Mutations in an antibody Fv modelled against a DUF6275 family protein

The starting design was an antibody Fv directed at a DUF6275 family protein from Micrococcaceae, possibly one domain of it. Every structure and every effect on binding described here was predicted by computation, not measured.

Target: MSEQDADQFLRKAKDAVITVEYPHHQFIPNELYVVWFCKALGNWKALVSTDVWDGAYWEVTYNGAKQEAYVDTYKKLSNVCIPDRT

Starting design: VH: QVQLVQSGAEVRKPGASVTVSCKTSGYTFTDYFMVWVRQAPGQGLEWMGVISPLYGFAYFAQKFKGRVTLTRDTSTSTVFMELSSLRSDDTAIYYCARGYYDDSTNSYSYALAFWGQGTLVTVSS VL: DIVMTQSPLSLPVTPGEAASISCRSSQSLPDYDGKYRLDWYLQKPGQSPQLLIYLASNRFTGVPHRFSGSGSGTEFTLKISRVEAEDVGVYYCMQHKKIPTFGQGTKVEIK

This is the structural model for those sequences.
């Protein structure tokens, strides 16, 4: 994957999230980051997150044959501190 | 100055499809999302969907999912709305609209500051 | 979907009178940042809608100071301190905390 292809792909994954979230919050690309991604032929998947919201993730799955993306939204349900004291 | 110029009025029969265009000028086309809103005669406003012009992703109100398609042509700075399987209650004025950049907050606002002139689509047998 | 309910639906006014339009949402509108995702629009006869107020209380550029917005939670109000003939039209609130929805409109006209 060329550097140009990677940049375009990462920007596209962010743009999918920005589009779905548009009614709620107008993210800009710099507020989002891609945690991981994978691509096979015309299909790809990316996990996107943000520092603007605690515990938020979006899993973007792109179907190249249909030219459509699916955006799954995940939110943190709980946070528990478990100390490990010597 | 920002301008949103829509295509002319359309008449269709039930079951057909219609495409309305929204040609933009006065700004960088890919910097702003484009919203579509409709208004049936004598009725209120109804939000239909939004398109991101950069990659063409679109998101729709549930009522229109499956019948509306939003596309764009970046070379002509134009957005297209296609509504299929038309019914008589799709008779309405269709608007394209855009948010703005709010200098006071240094952020984009999706409050719809700029509107096209509207396109009447009439669906009759 | 969040349902927006406006009242009154029709508001005849005398020029120079104050006018008040209310908008009630079926869910509370503050979002993660405490801002109320509610805007107000005016559609004058034969024209496209125009933005008046954004985020409940902020006047859009060029909107006369006689227009003011207020409210919190589920209750929002647009006030016109002295109605002028050019203020005739239909006023809509719109929420955008979720999929955007408009109120049914309030028609303001000179009596």

Numbering runs sequentially along each chain. Heavy-chain CDR-H2 lay along a target helix: Leu54 met target Arg11, Tyr55 met Lys12 and Asp15, Ser52 hydrogen-bonded to Asp15, and Phe57 covered Ala16, Thr19 and nearby Ala69. Heavy-chain Phe33, Val50 and Tyr59 contacted target Ile18, Thr19, Tyr22 and Pro23. Heavy-chain Tyr108 and Tyr110 of CDR-H3 reached the following target loop at Ile28 and Gln26, while light-chain Tyr32 rested on target His25 and Val52.

(1) Heavy-chain p.Leu54Tyr and p.Tyr55Gln together were predicted to render the binder less potent than the starting design. These CDR-H2 positions had lain against target Arg11, Lys12 and Asp15, and the variant could not be placed reliably. Crowding at 54 or loss of the ring at 55 may have been responsible.

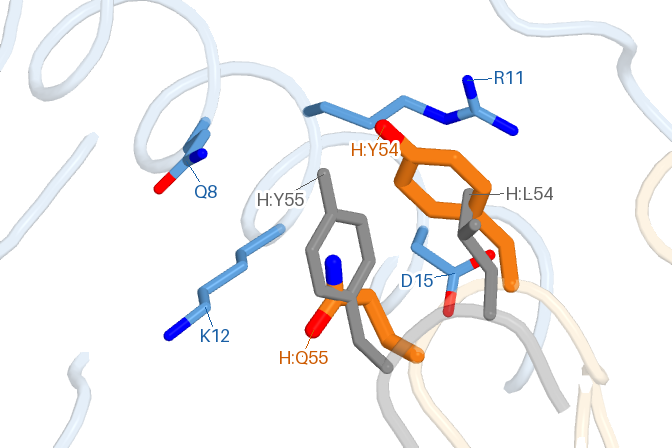
Heavy-chain p.Leu54Tyr and p.Tyr55Gln near target Arg11, Lys12 and Asp15, with old side chains gray, new ones orange and target residues blue. Throughout, dashed lines are the polar contacts of just the one model drawn; the text goes by what most predictions agree on, which may be fewer bonds.

(2) In the variant with heavy-chain p.Tyr55Asp and p.Ala58Pro, predicted recognition of the target was poorer than in the starting design. No dependable binding mode emerged. Aspartate put a negative charge where the ring had met target Asp15, and proline could have strained CDR-H2 where alanine had only grazed target Thr19.

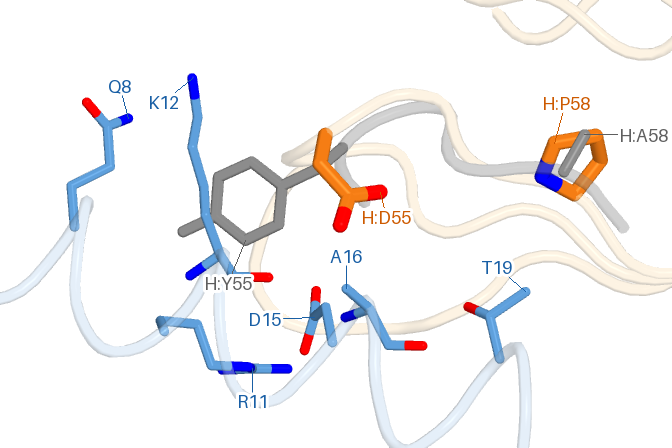
Heavy-chain p.Tyr55Asp and p.Ala58Pro near target Lys12, Asp15 and Thr19.

(3) The heavy-chain p.Phe57Lys variant was expected to bind far more avidly than the starting design, and became the best design so far. Phenylalanine had covered target Ala16, Thr19 and Ala69, whereas lysine touched only Thr19. Heavy-chain Ser52 and Tyr59 gained hydrogen bonds to that threonine, the latter to its backbone, although heavy-chain Leu54 and Tyr55 lost packing on target Arg11 and Lys12, respectively. The slimmer, flexible side chain may have let CDR-H2 settle better on the helix.

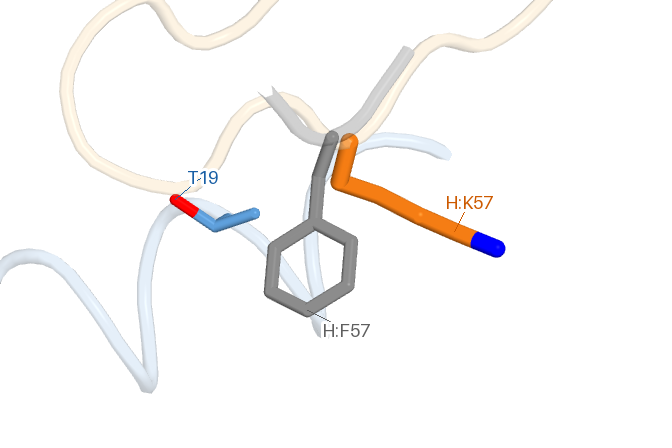
Heavy-chain p.Phe57Lys beside target Thr19, with the two designs superposed.

(4) With heavy-chain p.Tyr59Phe and p.Tyr110Leu, the predicted grip on the target loosened sharply, and the variant was discarded. Its position on the target was uncertain. Phenylalanine lacked the hydroxyl with which Tyr59 had bonded to the backbone of target Thr19 and Val20. Leucine replaced a ring that had spanned target Tyr22, Gln26, Phe27 and Ile28. Either loss could have mattered.

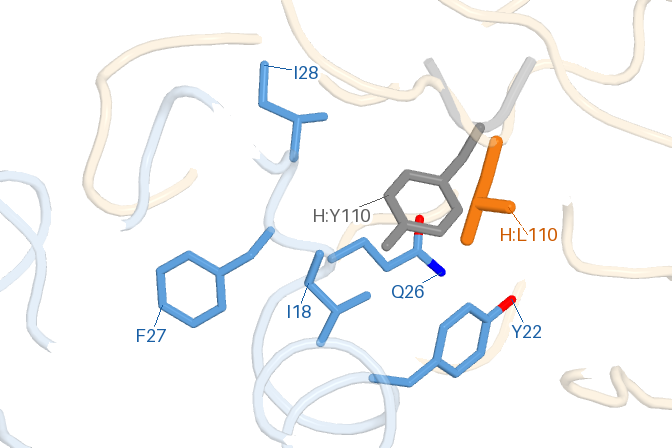
Heavy-chain p.Tyr110Leu near target Tyr22, Gln26, Phe27 and Ile28, with the two designs superposed.

(5) A variant combining heavy-chain p.Phe33Gly, p.Ser107Tyr and p.Tyr108Gly with light-chain p.His96Leu ranked far below the best design so far for predicted binding. It yielded no trustworthy complex. The glycines removed rings from target Ile18, Thr19 and Tyr22 on the helix and from Ile28 and Pro29 beyond it, and leucine could not replace the histidine's hydrogen bond to target Gln26. Blame could not be apportioned.

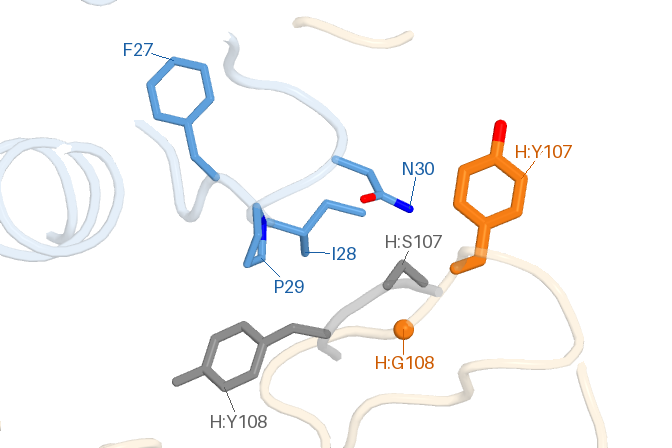
Heavy-chain p.Ser107Tyr and p.Tyr108Gly near target Ile28, Pro29 and Asn30.

(6) The mutant carrying heavy-chain p.Thr105Gly and p.Asn106Asp and light-chain p.Tyr32Phe and p.Asp33Tyr was predicted to bind about as well as the best design so far, and was not kept. A backbone hydrogen bond to target Asn30 moved from heavy-chain position 106 to 105. Light-chain Phe32 kept target Val52 and added Asp51, while Tyr33 replaced an unfavorable charge near target Glu31 with packing. Light-chain His96 lost a hydrogen bond to target Gln26 as Lys98 gained one, so the changes may have balanced out.

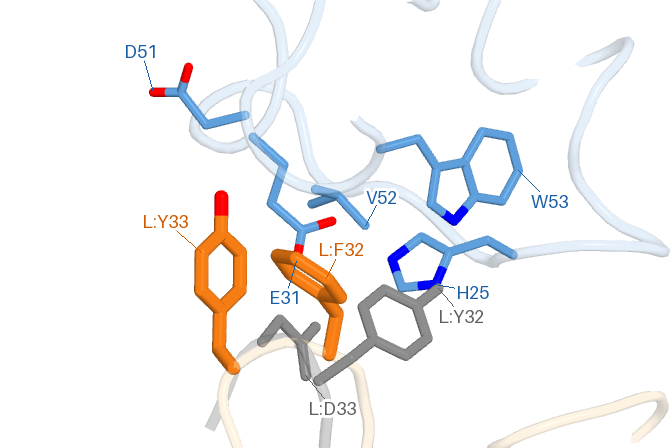
Light-chain p.Tyr32Phe and p.Asp33Tyr near target Glu31, Asp51 and Val52.

(7) Heavy-chain p.Ser52Arg with light-chain p.Tyr32Arg rendered the binder, by prediction, far less potent than the best design so far. The model found no convincing placement. Ser52 had sat close against target Thr19 and hydrogen-bonded to it, probably leaving little room for arginine. The other arginine introduced a charge where the ring had met hydrophobic target Val52.

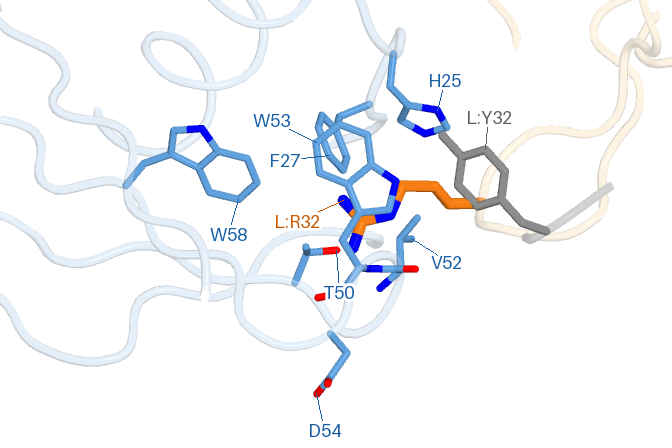
Light-chain p.Tyr32Arg near target His25, Val52 and Trp53, with the two designs superposed.

(8) In the heavy-chain p.Asp31Tyr and p.Leu54Ser variant, computed recognition improved over the best design so far, and both mutations were carried forward. In CDR-H1, Tyr31 kept the packing and backbone hydrogen bond that aspartate had made with target Arg11. Ser54 retained target Asp15 but released Lys12, and a small polar residue may suit this charged stretch better than leucine. Elsewhere, heavy-chain Tyr55 reached target Tyr62 and light-chain Tyr32 bonded to target Glu31, while some contacts with target Thr19, Tyr22 and Asn30 lapsed.

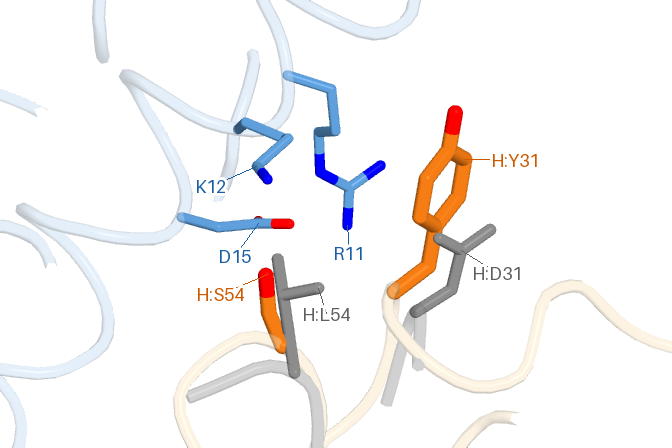
Heavy-chain p.Asp31Tyr and p.Leu54Ser near target Arg11, Lys12 and Asp15.

(9) The variant with heavy-chain p.Tyr108Val and light-chain p.Tyr32His was expected to bind about as well as the best design so far, and was set aside. Valine only brushed target Ile28, on which the ring had rested. Histidine gave up target His25, Glu31 and Val52 for Trp53, while heavy-chain Ser54 gained a hydrogen bond to target Asp15. Neither tyrosine appeared indispensable.

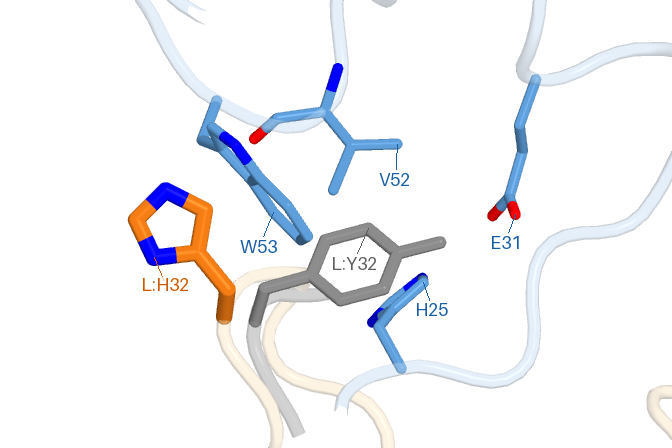
Light-chain p.Tyr32His near target His25, Glu31, Val52 and Trp53.

(10) With heavy-chain p.Tyr31Asp, p.Phe33Lys and p.Ala111Gly and light-chain p.Tyr32Phe, the modelled grip loosened greatly relative to the best design so far. No reliable complex was obtained. Heavy-chain Asp31 and light-chain Phe32 had been tolerated earlier, and heavy-chain Ala111 had made no lasting contact. Suspicion therefore fell on Lys33, which put a charge where phenylalanine had covered target Ile18, Thr19 and Tyr22, although it was not tested alone.

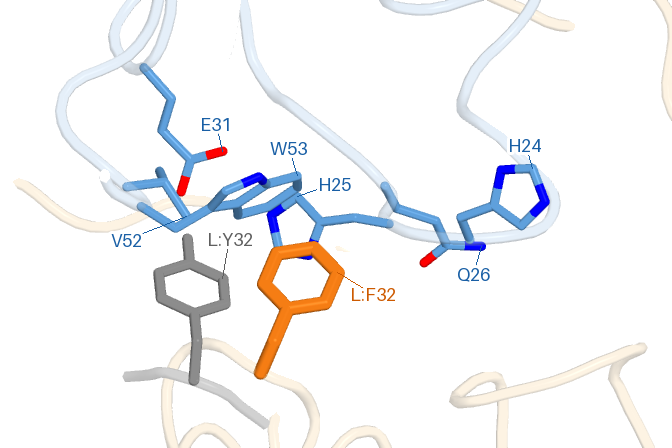
Light-chain p.Tyr32Phe near target His25, Glu31 and Val52, with the two designs superposed.

(11) Benchmarked against the best design so far, heavy-chain p.Tyr59Ser ranked far lower for predicted binding. Tyrosine had bonded to the backbone of target Thr19 and lain against Tyr22 and Pro23, whereas serine scarcely reached Tyr22. New light-chain packing on target Pro23, Gln26 and Phe27 did not compensate. This lone mutation suggested that a hydroxyl was not enough without the ring that positioned it.

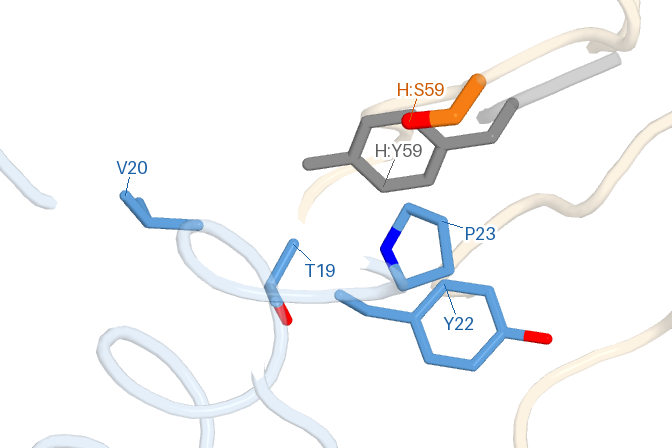
Heavy-chain p.Tyr59Ser near target Thr19, Val20, Tyr22 and Pro23.

(12) The heavy-chain p.Ser107Gln mutant was predicted to bind much as the best design so far did, and was not retained. Neither side chain at this CDR-H3 position made steady contact with the target, which probably explained the tolerance.

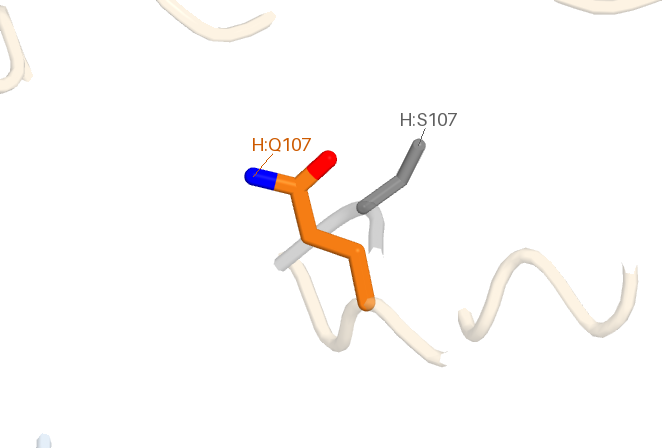
Heavy-chain p.Ser107Gln, with no target residue close enough to be drawn.

(13) Heavy-chain p.Tyr31Asp with light-chain p.Ile99Leu left predicted potency about equal to that of the best design so far, and neither was adopted. Aspartate kept the contacts with target Arg11 and added a salt bridge. In CDR-L3, leucine packed against target Tyr22 and Pro23, where isoleucine had only skimmed Tyr22. These gains may have been offset by contacts lost with target Glu31 and Tyr62. The result hinted that Ser54 had mattered more than Tyr31 in variant 8.

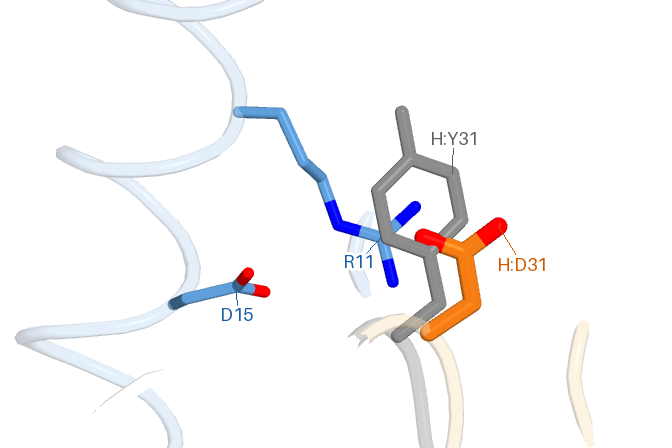
Heavy-chain p.Tyr31Asp near target Arg11 and Asp15.

(14) In the variant with heavy-chain p.Pro53Ala, p.Tyr101Gly and p.Ser107Gln and light-chain p.Lys97Asp, predicted recognition improved, and it became the best design so far. None of these positions steadily touched the target before or after, so direct contacts did not explain the gain. Altered loop shape may have helped: heavy-chain Tyr55 gained target Thr19, Tyr110 gained target Ile28, and the Asn106 backbone again bonded to target Asn30. Light-chain Tyr32 lost its hydrogen bonds to target His25 and Glu31.

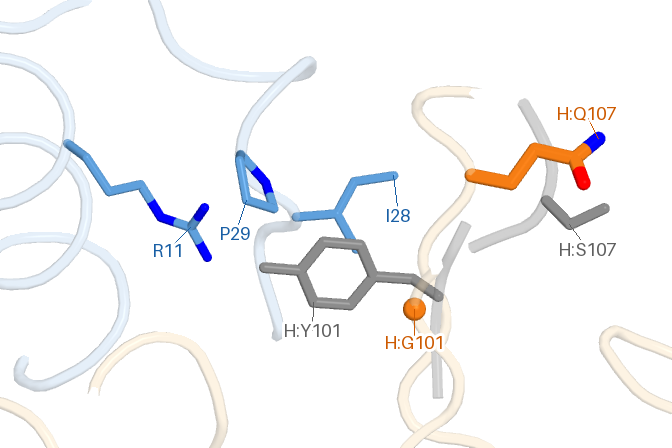
Heavy-chain p.Tyr101Gly and p.Ser107Gln, with target Arg11, Ile28 and Pro29.

(15) The heavy-chain p.Tyr59Gln and p.Ser109Thr variant was expected to bind far less avidly than the best design so far. Glutamine bonded to the backbone of target Tyr22 instead of Thr19 and Val20, and no longer covered Pro23. Thr109 lost serine's faint contact with target Ile28, and heavy-chain Tyr110 lost its packing on target Phe27 and Ile28. The outcome again fitted a need for tyrosine at 59, although the second mutation may have contributed.

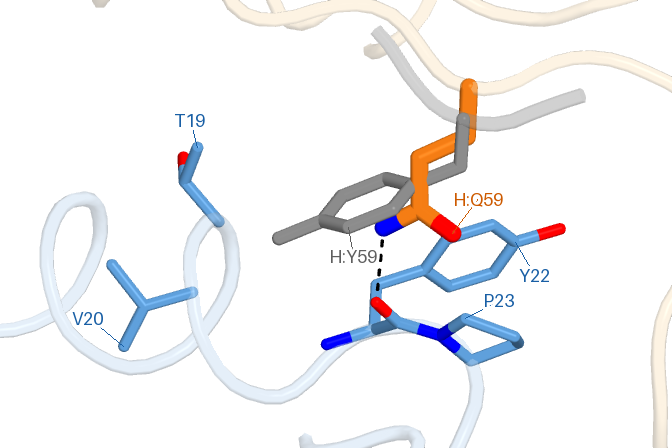
Heavy-chain p.Tyr59Gln near target Thr19, Val20, Tyr22 and Pro23.

(16) With heavy-chain p.Thr30Ile, p.Tyr31Phe and p.Tyr55Val and light-chain p.Tyr32Ser, the computed grip was far looser than in the best design so far. Heavy-chain Ile30 stayed peripheral and Phe31 preserved the contacts with target Arg11, while light-chain Ser32 lost target His25. The largest change was at heavy-chain 55, making it the likeliest cause. Tyrosine had bonded to the backbone of target Lys12 and spanned Lys12, Asp15, Ala16, Thr19 and Ala69, whereas valine reached only Thr19.

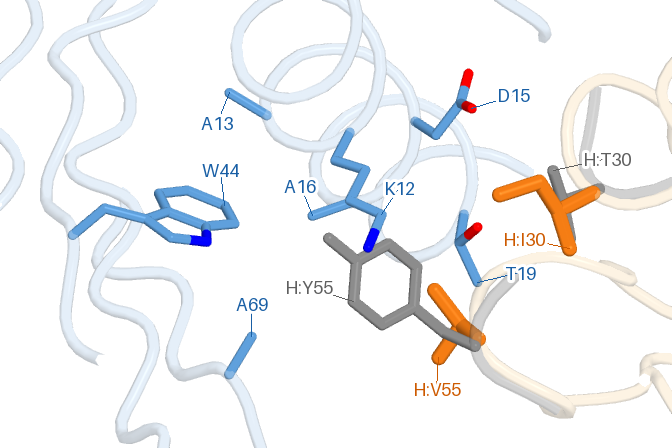
Heavy-chain p.Thr30Ile and p.Tyr55Val near target Lys12, Asp15, Ala16, Thr19 and Ala69.

(17) A variant with heavy-chain p.Tyr31Trp and light-chain p.Tyr32His, p.Arg37Ile and p.Lys98Glu ranked far below the best design so far for predicted binding. Heavy-chain Trp31 still lay on target Arg11 but lost the backbone hydrogen bond. Light-chain His32 traded packing on target His25 for a bond to Glu31, and the Glu98 backbone bonded to target Gln26. In CDR-L1, nonpolar Ile37 could not make the arginine's hydrogen bonds to target His25 and the Gln26 backbone, a plausible but unproven cause.

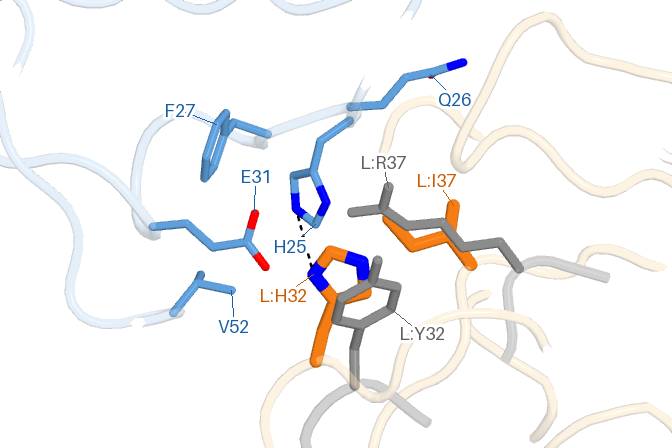
Light-chain p.Tyr32His and p.Arg37Ile near target His25, Gln26 and Glu31.

(18) The light-chain p.Asp33Asn mutant was predicted to bind about as well as the best design so far, and was not kept. Neither residue held a steady target contact, so removing the charge apparently mattered little.

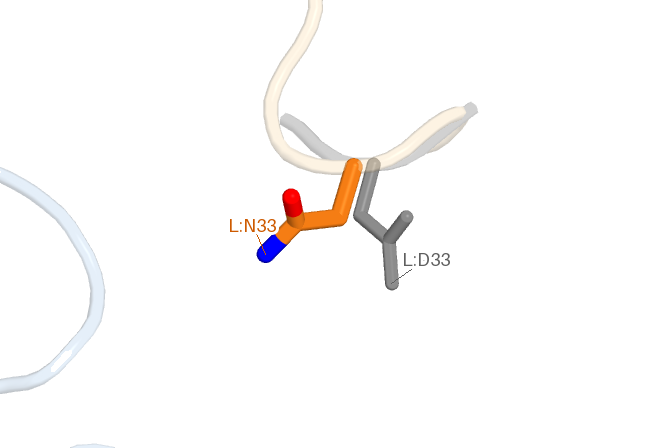
Light-chain p.Asp33Asn, with no target residue close enough to be drawn.

The best design overall was variant 14, which had a confidently modelled interface and was predicted to bind far better than the start. It carried heavy-chain p.Asp31Tyr, p.Pro53Ala, p.Leu54Ser, p.Phe57Lys, p.Tyr101Gly and p.Ser107Gln, and light-chain p.Lys97Asp.

Final design: VH: QVQLVQSGAEVRKPGASVTVSCKTSGYTFTYYFMVWVRQAPGQGLEWMGVISASYGKAYFAQKFKGRVTLTRDTSTSTVFMELSSLRSDDTAIYYCARGYGDDSTNQYSYALAFWGQGTLVTVSS VL: DIVMTQSPLSLPVTPGEAASISCRSSQSLPDYDGKYRLDWYLQKPGQSPQLLIYLASNRFTGVPHRFSGSGSGTEFTLKISRVEAEDVGVYYCMQHDKIPTFGQGTKVEIK

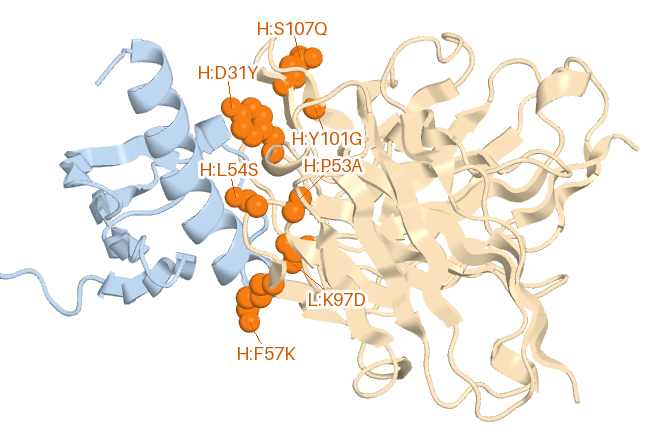
The final complex, with the target pale blue, the binder pale orange and side chains that differ from the start as orange spheres.

For this target, the predictions favored aromatic side chains along the helix from Lys12 to Pro23, at heavy-chain Phe33, Tyr55 and Tyr59, with both tyrosines also bonding to the target backbone. Around target Asp15 and Thr19, they favored small serines at heavy-chain 52 and 54, and lysine over phenylalanine at 57. On the target loop from His25 to Ile28, they favored the broad ring of heavy-chain Tyr110 and the hydrogen bonds of light-chain Arg37 and His96. The evidence was firmest for positions 57 and 59, which were mutated alone. Heavy-chain 31, 107 and 108 and light-chain 32 and 33 tolerated some substitutions. The changes to avoid, by these predictions, were shrinking the central aromatic residues, placing a charge at heavy-chain 33 or 55, crowding heavy-chain 52, and giving target His25 and Gln26 nonpolar partners in place of hydrogen bonds.